Client: The target is the tetrapyrrole biosynthesis glutamyl-tRNA reductase dimerisation domain-containing protein from Candidatus Altarchaeales, and the sequence here may be one domain of it. The binder is a 91-residue minibinder. What kind of surface does it face?
Target sequence: MNILNVLLGRKSIDNISMDELENEKIRLSVEEKNLLSKKDKIIEVVEKLLQEDAKAISEMEKGVIKRKLKEKDNEMRDRKIKLEEISQKILVVDGFIRIKKEEKKLKEKGLWQVISKMSMRELEETIVKREIKDDERKEMLKNILSMVDERY
Starting binder sequence: MKKKKKKKKRIRRFLRIITKIAKKNLSPESSELIESFAKIVEKFADSDETDEDEIEELQRMIKELEESSSDGNSNDMAIIMRAIRILLWLL

Computed backbone of the complex, before any changes:
């Protein structure tokens, strides 16, 4: 998938097929599921480390446990950051899918040319930063159309 | 629904372990602090409407306290605070 190329302005939304968008959504969903896996295993590791701390006598042993817990904390933080990034990418891909589904209507109104030339950052900001549900994405597309109409 | 109930039971078991270790290894003042954090985490685990901003604030507080305790305090305090912080990531 070349969504990065679209975000960098290398391809317009007009050059991305619906199949490419759907495949990217599947890929991102699989990555999200993989990052969500093994929550219970991490809890088990932390429980074991706490029990080891309760049995440990030396501060050297406790120092090792402290370092292992720091590594797990960093792993969970990194995982949460990656999950947030994937969630945002899924929202953008869903927004592009919505725009593509409305493409026929937009072409009939003569507005597709303007929307397909809009900065992908402008579209991303509309889709992602508003934390938009499906109905609100549709309303935001209507707002974009209204701004284009007012130009003329 | 059933996975959330299993998760809540695991979190409560985890918090009981933390509280027990704190009473054994920490001063009464530190143990009371750990118990207060444990009660807050349990409340978040029981709630269906957890505010992400409140969790992030608690994460910042725990990190600051852990860093303060690690500069000359017992490793037990830092270990327990880090464990609570990891549990919050899983909420």
């Amino acid at each position: 998938m070349n969504i990065l190329n679209v975000l960098l302005g290398r391809k317009s939304i007009d050059n991305i097929s619906m199949d490419e968008l759907e495949n990217e959504k599947i890929r991102l969903s699989v990555e999200e599921k993989n990052l969500l896996s093994k929550k219970d295993k991490i809890i088990e590791v932390v429980e074991k480390l706490l029990q080891e701390d309760a049995k440990a006598i030396s501060e050297m042993e406790k120092g090792v446990i402290k370092r292992k817990l720091k590594e797990k904390d960093n792993e969970m933080r990194d995982r949460k950051i990656k999950l947030e990034e994937i969630s945002q990418k899924i929202l953008v891909v869903d927004g592009f899918i919505r725009i593509k589904k409305e493409e026929k209507k937009l072409k009939e109104k003569g507005l597709w040319q303007v929307i397909s030339k809009m900065s992908m950052r402008e579209l991303e900001e509309t889709i992602v930063k508003r934390e938009i549900k499906d109905d609100e994405r549709k309303e935001m597309l209507k707002n974009i159309l209204s701004m284009v109409d007012e130009r003329y | 629904m059933k996975k959330k109930k299993k998760k809540k039971k695991r979190i409560r078991r985890f918090l009981r372990i933390i509280t027990k270790i704190a009473k054994k290894n920490l001063s009464p003042e530190s143990s009371e602090l750990i118990e207060s954090f444990a009660k807050i985490v349990e409340k978040f685990a029981d709630s269906d409407e957890t505010d992400e901003d409140e969790i992030e604030e608690l994460q910042r507080m725990i990190k600051e306290l852990e860093e303060s305790s690690s500069d000359g305090n017992s490793n037990d305090m830092a270990i327990i605070m880090r464990a609570i912080r990891i549990l919050l990531w899983l909420l």

Consultant: Glutamyl-tRNA reductase works early in the pathway that leads to tetrapyrroles such as heme. The site here is helical and runs along two stretches of the target, roughly Leu36 to Ala54 and Glu59 to Glu84. It mixes greasy residues, such as Ile43, Val46, Leu50, Leu69 and Met76, with many charged ones. Asp40, Glu44, Glu47 and Asp73 are acidic; Lys62, Lys66, Lys70 and Lys80 are basic.

Client: And how does the binder sit on it?

Consultant: Mostly through its helix 1 and helix 4. In the starting model, binder residues Phe14, Ile18 and Ile21 on helix 1 cover target Leu50, while Ile79, Ile86 and Trp89 on helix 4 lie along the second stretch. All of this, structures and binding outcomes alike, is computed; nothing has been measured. Each step is tried on the current lead, which at first is the starting design.

Client: The first step is Arg10Tyr/Phe14Leu, two substitutions on helix 1. How does the pair do?

Consultant: It comes out far behind in the prediction, so the starting design remains the current lead. Before the change, Arg10 lies against target Ile43 and forms salt bridges with Glu44 and Glu47, and Phe14 covers Val46, Glu47 and Leu50. Afterwards the model no longer places the binder with confidence, so there are no new contacts to read. Tyrosine has no charge to offer the two glutamates, which may contribute, but with two substitutions made together neither can be blamed alone.

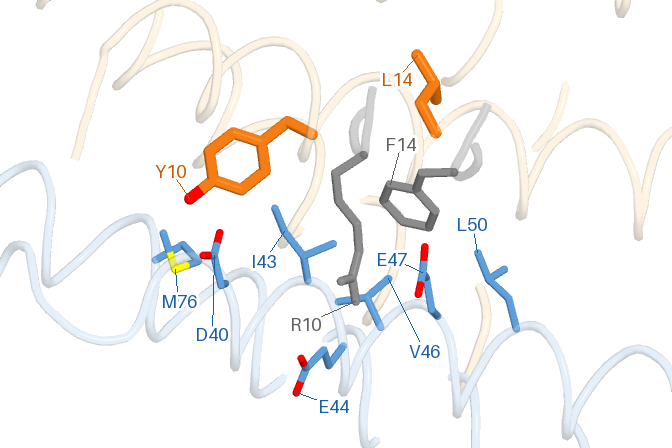
Arg10Tyr/Phe14Leu laid onto the earlier design's pose, with the old side chains gray, the new ones orange and target residues including Ile43, Glu44, Glu47 and Leu50 blue. Each close-up shows one of several predicted models, with close polar atoms joined by dashes; the discussion ignores those that don't recur across predictions.

Client: The next step is Arg10Lys by itself. Does lysine do the same job there?

Consultant: Not in this background: the substitution is predicted to be strongly harmful, and the starting design stays in the lead. Again the binder loses its confident placement. Lysine keeps the positive charge that arginine uses with target Glu44 and Glu47, so loss of charge cannot be the reason. The contacts leave the size of the drop unexplained.

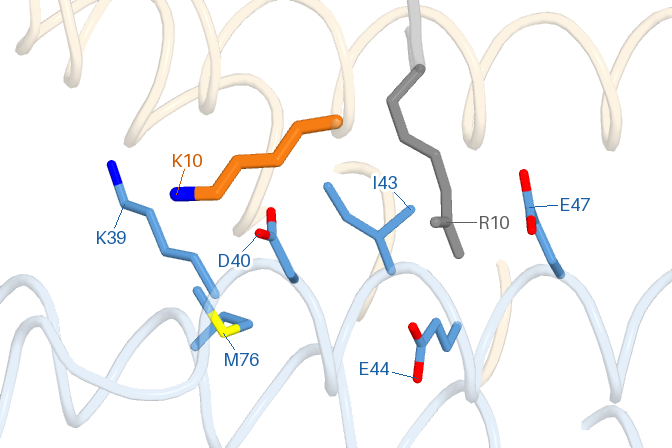
Arg10Lys laid onto the earlier design's pose, with target residues Asp40, Ile43, Glu44 and Glu47 among those drawn.

Client: Ala78Trp moves to helix 4 and swaps a very small side chain for a very large one. What happens?

Consultant: It comes out ahead in the prediction and becomes the current lead. Ala78 touches only target Lys66; Trp78 covers Lys66, Leu69 and Lys70. The likely reason is size, since a broad aromatic side chain can lie over both the greasy leucine and the long carbon chains of the lysines. A few neighbouring contacts are lost, including the hydrogen bond from the Asn75 side chain to the backbone of target Glu59.

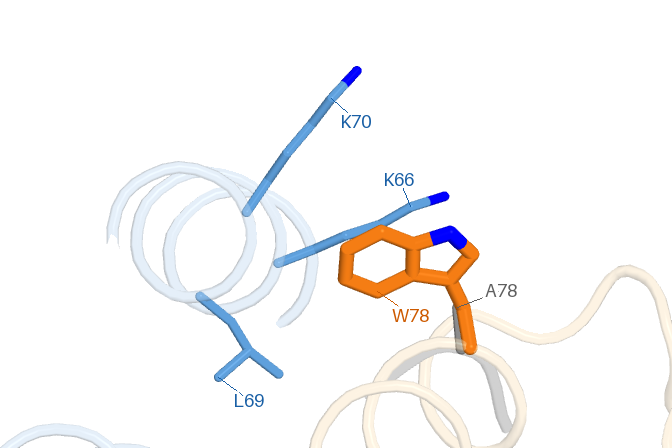
Ala78Trp on binder helix 4, with target residues Lys66, Leu69 and Lys70.

Client: Lys24His is at the far end of helix 1. Does it matter?

Consultant: Hardly at all: it is predicted to be harmless, about level with the current lead, and it is not carried forward. The Lys24 side chain hydrogen-bonds to the backbone of target Ala54, and His24 makes no lasting contact with the target. That single bond at the edge seems to be worth little in the prediction.

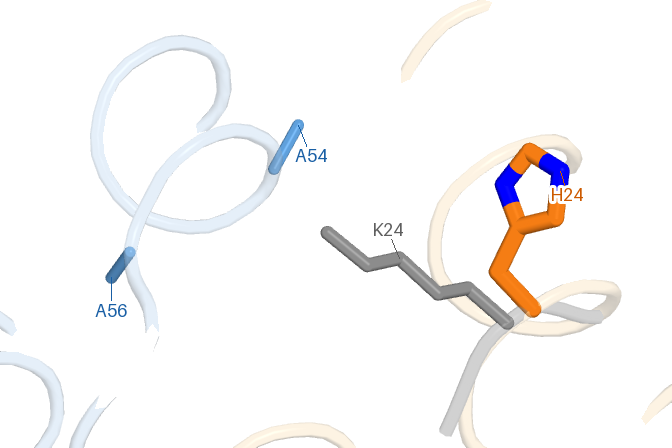
Lys24His on binder helix 1, with target residues Ala54 and Ala56.

Client: Now Phe14Ile/Leu90Tyr, one substitution on helix 1 and one near the end of helix 4. Where does this pair land?

Consultant: The pair is predicted to be helpful, and both substitutions join Ala78Trp in the current lead. At position 14 the contact shrinks: Phe14 covers target Ile43, Val46, Glu47 and Leu50, whereas Ile14 rests on Glu47 alone. At position 90 it grows, from Ile43 under leucine to Lys39, Asp40, Ile43 and Met76 under tyrosine, with a hydrogen bond to Asp40. Tyrosine can combine greasy contact with a polar one, so it is the more obvious source of the gain, but the two are not tested apart.

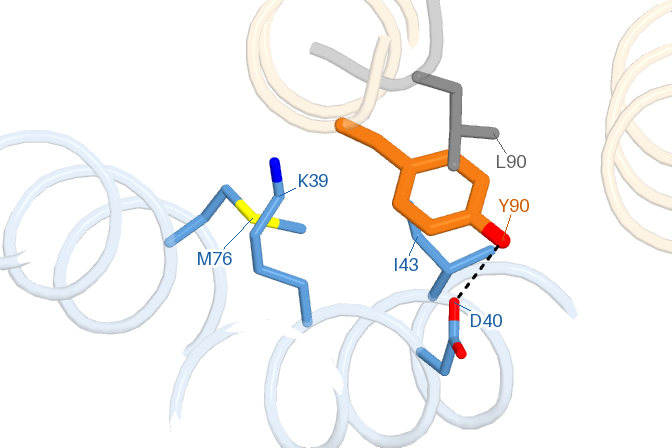
Leu90Tyr near the end of binder helix 4, with target residues Lys39, Asp40, Ile43 and Met76.

Client: Arg13Leu/Tyr90Trp removes a charge from helix 1 and exchanges one aromatic for another on helix 4. Is that better or worse?

Consultant: Neither; it comes out about level, and the current lead keeps Arg13 and Tyr90. Arg13 has a salt bridge with target Glu47, and Leu13 makes only slight contact there. Trp90 holds every contact Tyr90 has, including the hydrogen bond to Asp40. Binder Arg10 also picks up a salt bridge with Glu47 while losing the one with Asp40, which may soften the loss at position 13.

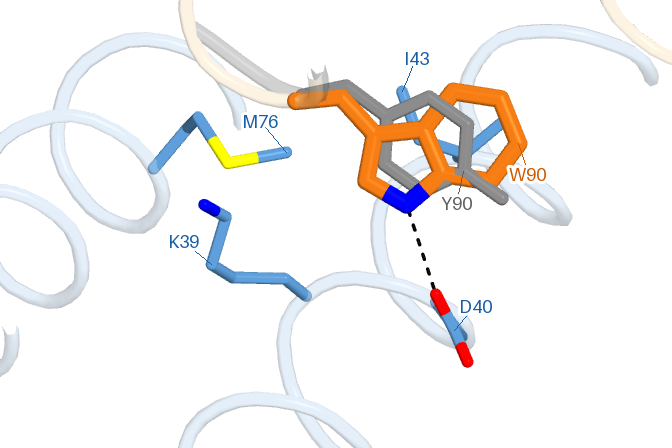
Tyr90Trp on binder helix 4, with target residues Lys39, Asp40, Ile43 and Met76.

Client: Glu32Ala/Trp89Gly takes one residue on helix 2 and strips a large side chain from helix 4. What does the prediction say?

Consultant: It calls the pair harmless, with no real change, and the current lead stands. Glu32 has no lasting contact with the target, and neither does Ala32. Trp89 covers target Met76 and Lys80, and its backbone hydrogen-bonds to Lys39; Gly89 keeps only faint contact. Losing so much surface would normally be expected to cost something, and the contacts do not show why it doesn't.

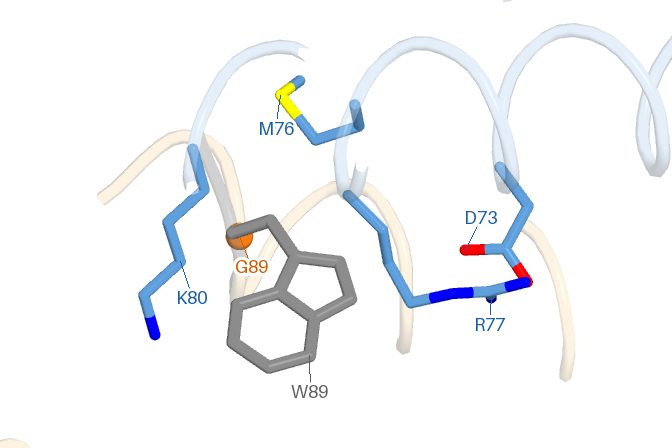
Trp89Gly near the end of binder helix 4, with target residues Asp73, Met76, Arg77 and Lys80.

Client: Ile17Tyr, in the middle of helix 1, brings in a larger and more polar side chain. Does it fit?

Consultant: It fits without gain: the prediction puts it level with the current lead, which keeps isoleucine. Ile17 rests on target Leu50 and Gln51. Tyr17 gives up Leu50 but stays against Gln51 and adds a hydrogen bond to it. A polar contact probably makes up for a greasy one.

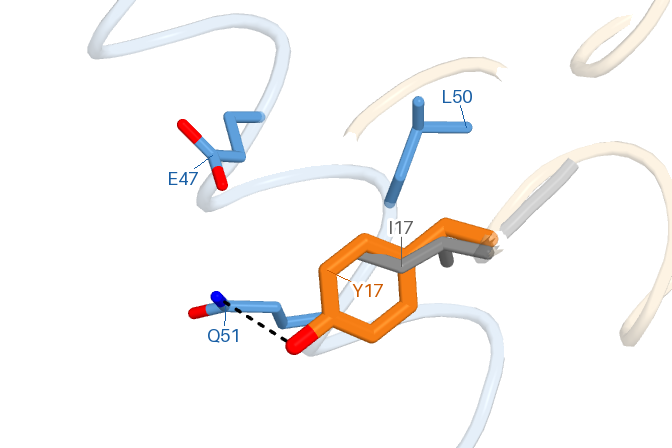
Ile17Tyr on binder helix 1, with target residues Glu47, Leu50 and Gln51.

Client: Trp78Phe returns to position 78 with a smaller aromatic. How does phenylalanine compare?

Consultant: About equal, so it is predicted to be harmless and tryptophan stays in the current lead. Trp78 covers target Lys66, Leu69 and Lys70, while Phe78 keeps only Lys66. Nearby, binder Arg85 gains a salt bridge with Asp73 and Ile79 gains contact with Lys62, which may offset the smaller footprint.

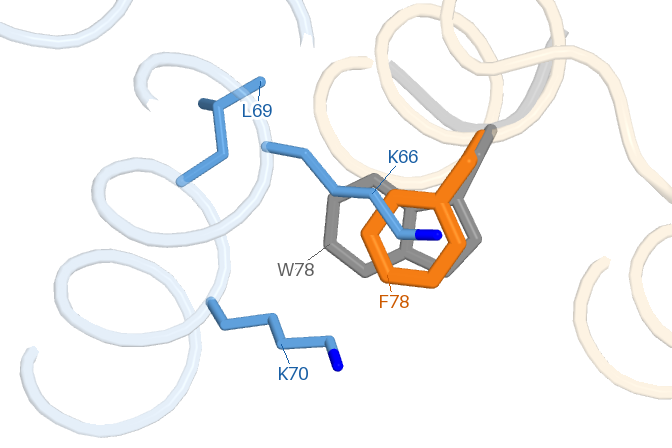
Trp78Phe on binder helix 4, with target residues Lys66, Leu69 and Lys70.

Client: Arg10Lys/Leu87Asp revisits position 10 and also puts a negative charge on helix 4. What is the result?

Consultant: It falls far behind in the prediction, and the current lead is unchanged. Arg10 now has salt bridges with target Asp40 and Glu44 and rests on Ile43; Leu87 just grazes Ile43. With both substitutions in place the model again loses its confident placement. An acidic side chain suits neither greasy Ile43 nor the acidic residues around it, so Leu87Asp is a plausible culprit, but this step cannot separate it from Arg10Lys.

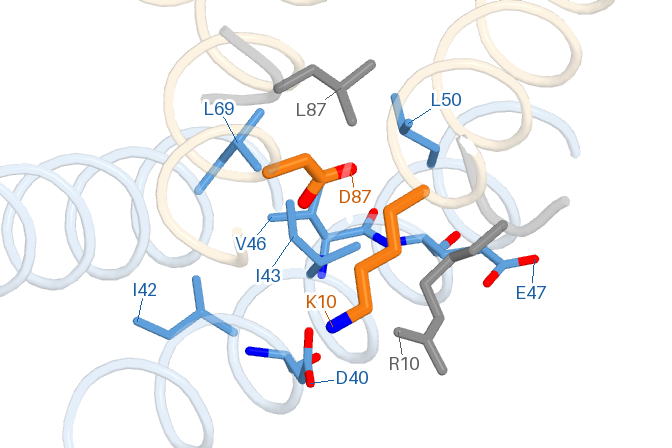
Arg10Lys/Leu87Asp laid onto the earlier design's pose, with target residues including Asp40, Ile43, Glu47 and Leu50.

Client: Arg13Ile tests position 13 on its own. Is the arginine needed?

Consultant: Apparently not: the substitution comes out level and is not adopted. The salt bridge between Arg13 and target Glu47 disappears, and Ile13 has little contact with that residue. A single exposed charge pair may add little here, which also fits the level result when Arg13Leu was paired with Tyr90Trp.

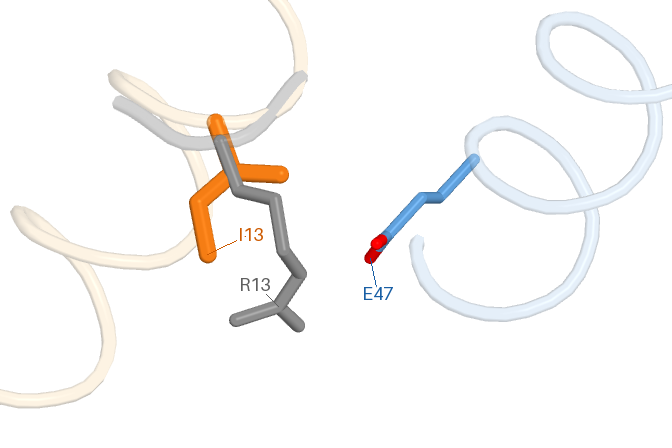
Arg13Ile on binder helix 1, with target residue Glu47.

Client: Ile17Leu is a much gentler change at position 17. Does the shape of the side chain count?

Consultant: No difference shows; it is predicted to be harmless, and isoleucine remains. Both side chains rest on target Leu50 and Gln51. They are alike in size and greasiness, so a level result is unsurprising.

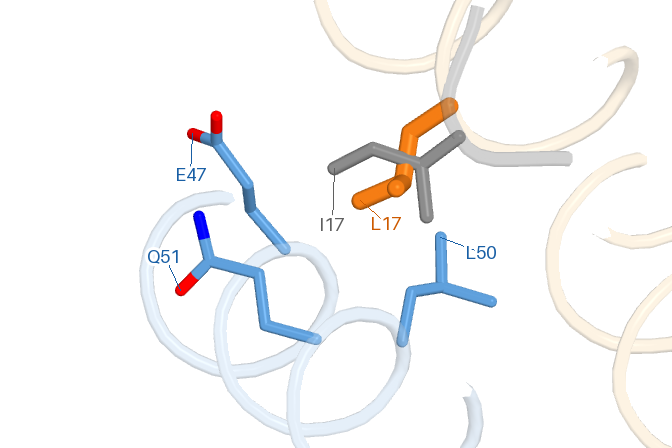
Ile17Leu on binder helix 1, with target residues Glu47, Leu50 and Gln51.

Client: Lys3Arg sits near the start of helix 1 and keeps the positive charge. Does so small a change register?

Consultant: Yes, it comes out ahead in the prediction, and Arg3 enters the current lead. Lys3 has no lasting contact with the target. Arg3 rests on Leu36, its side chain hydrogen-bonds to the backbone of Leu36, and it forms a salt bridge with Asp40. Arginine can make several polar contacts at once, which probably explains the gain.

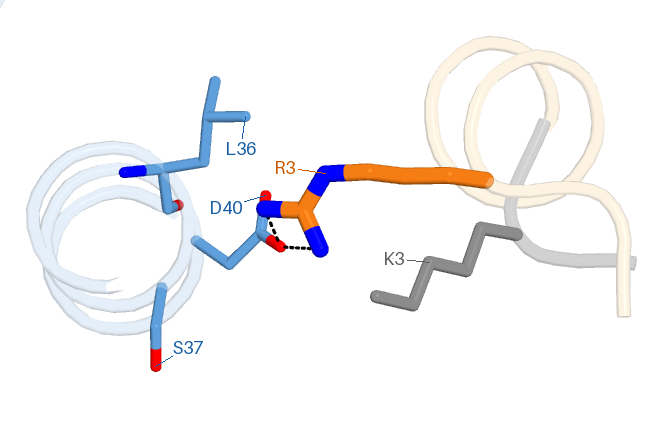
Lys3Arg near the start of binder helix 1, with target residues Leu36, Ser37 and Asp40.

Client: Asn75Tyr is at the start of the helix 4 contact region. What does the bulkier residue do?

Consultant: It reorganises the interface without changing the outcome: the prediction is level, and Asn75 is kept. Asn75 hydrogen-bonds to target Glu59 and Lys66 and rests on Lys62 and Lys66. Tyr75 instead hydrogen-bonds to Asp53 and to the backbone of Lys62. Binder helix 3 gains contacts with target Met140, Ile144 and Met147, while binder Ile18 and Ile21 lose Leu50. Gains and losses seem to cancel.

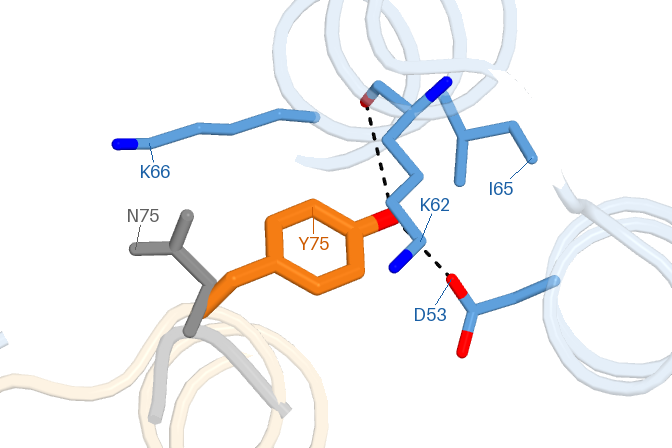
Asn75Tyr with the old binder laid onto the new pose, and target residues Asp53, Lys62, Ile65 and Lys66.

Client: Arg10Lys is now tried alone on the current lead. Does it behave as it did on the starting design?

Consultant: No, this time it is predicted to be harmless, about level, though arginine stays. Lys10 keeps its contact with target Ile43 and its salt bridge with Glu44, losing only the one with Asp40. The lead now has other contacts with Asp40, from Arg3 and Tyr90, which may make the arginine less critical.

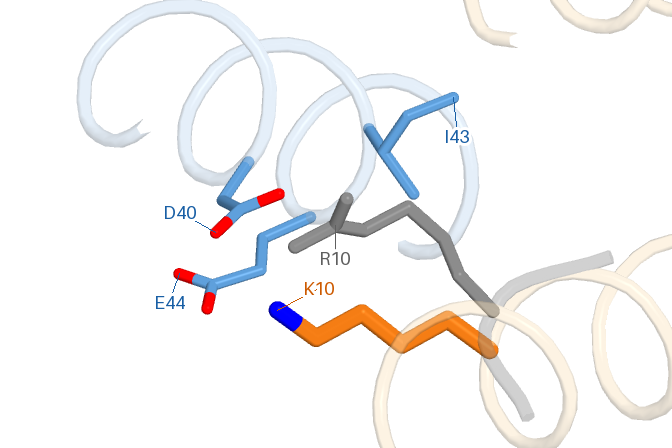
Arg10Lys with the old binder laid onto the new pose, and target residues Asp40, Ile43 and Glu44.

Client: Ile86Lys puts a charge on helix 4 where there was a greasy side chain. How does it fare?

Consultant: Badly: it is predicted to be strongly harmful, and the current lead is retained. Ile86 lies against target Val46, Lys72, Asp73 and Met76. Lys86 has no lasting contact, the whole binder shifts, and Arg3 loses its contacts with Leu36 and Asp40. A charged side chain is probably a poor match for a spot beside Val46 and Met76.

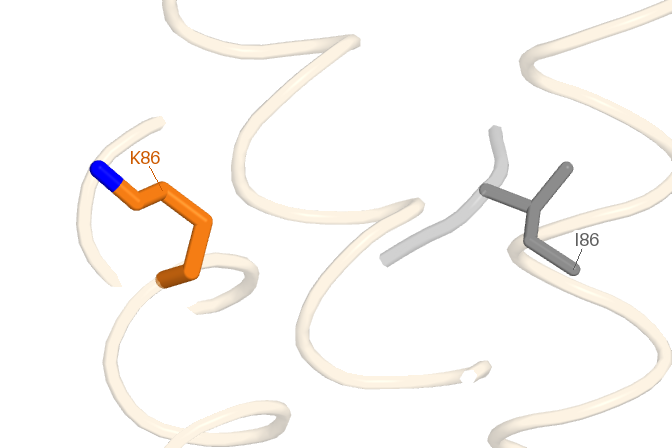
Ile86Lys with the old binder laid onto the new pose, where no target residue is close enough to be drawn.

Client: Which design stands as the best overall?

Consultant: The one carrying Lys3Arg, Phe14Ile, Ala78Trp and Leu90Tyr. It is predicted to be far better than the starting design, with a confidently modelled interface, though whether it really binds is unknown.
Final binder sequence: MKRKKKKKKRIRRILRIITKIAKKNLSPESSELIESFAKIVEKFADSDETDEDEIEELQRMIKELEESSSDGNSNDMWIIMRAIRILLWYL

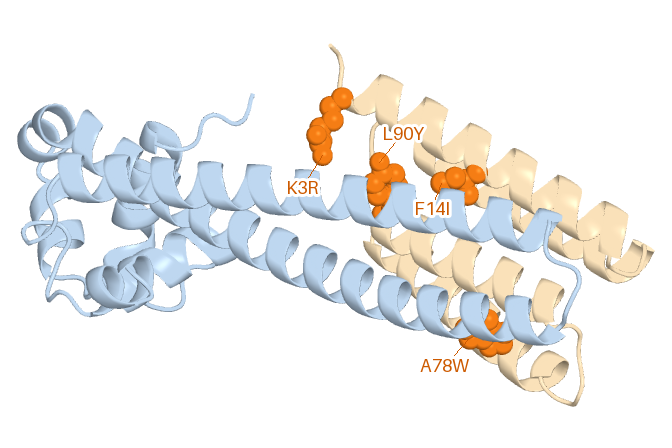
The whole final complex, with the target pale blue, the binder pale orange and the side chains that differ from the start shown as orange spheres.

Client: What, then, does this target want from a binder?

Consultant: The predictions favor two helices with a greasy core and well-placed polar contacts around it. On helix 4, position 86 needs a greasy side chain against target Val46 and Met76, and lysine there should be avoided. Position 78 favors a large aromatic over alanine, with tryptophan and phenylalanine about equal. Position 90 seems to suit tyrosine or tryptophan, which reach Ile43, Met76 and Asp40, although both were tried only alongside another substitution.

Client: And on helix 1?

Consultant: Arginine at position 3 is favored for its contacts with Leu36 and Asp40. Position 10 is best left as arginine: lysine is strongly harmful in the starting design but harmless in the later lead, so its effect depends on the surroundings. Position 17 tolerates isoleucine, leucine or tyrosine, and position 13 does not seem to need its charge. Isoleucine at 14 is acceptable in the lead, but its own share of the gain is unknown.

Client: Anything else to avoid?

Consultant: An acidic residue at position 87 is a risk, though it was tested only together with Arg10Lys. Nor should contacts simply be counted: Trp89 looks important in the model, yet its loss, paired with Glu32Ala, is predicted to cost nothing.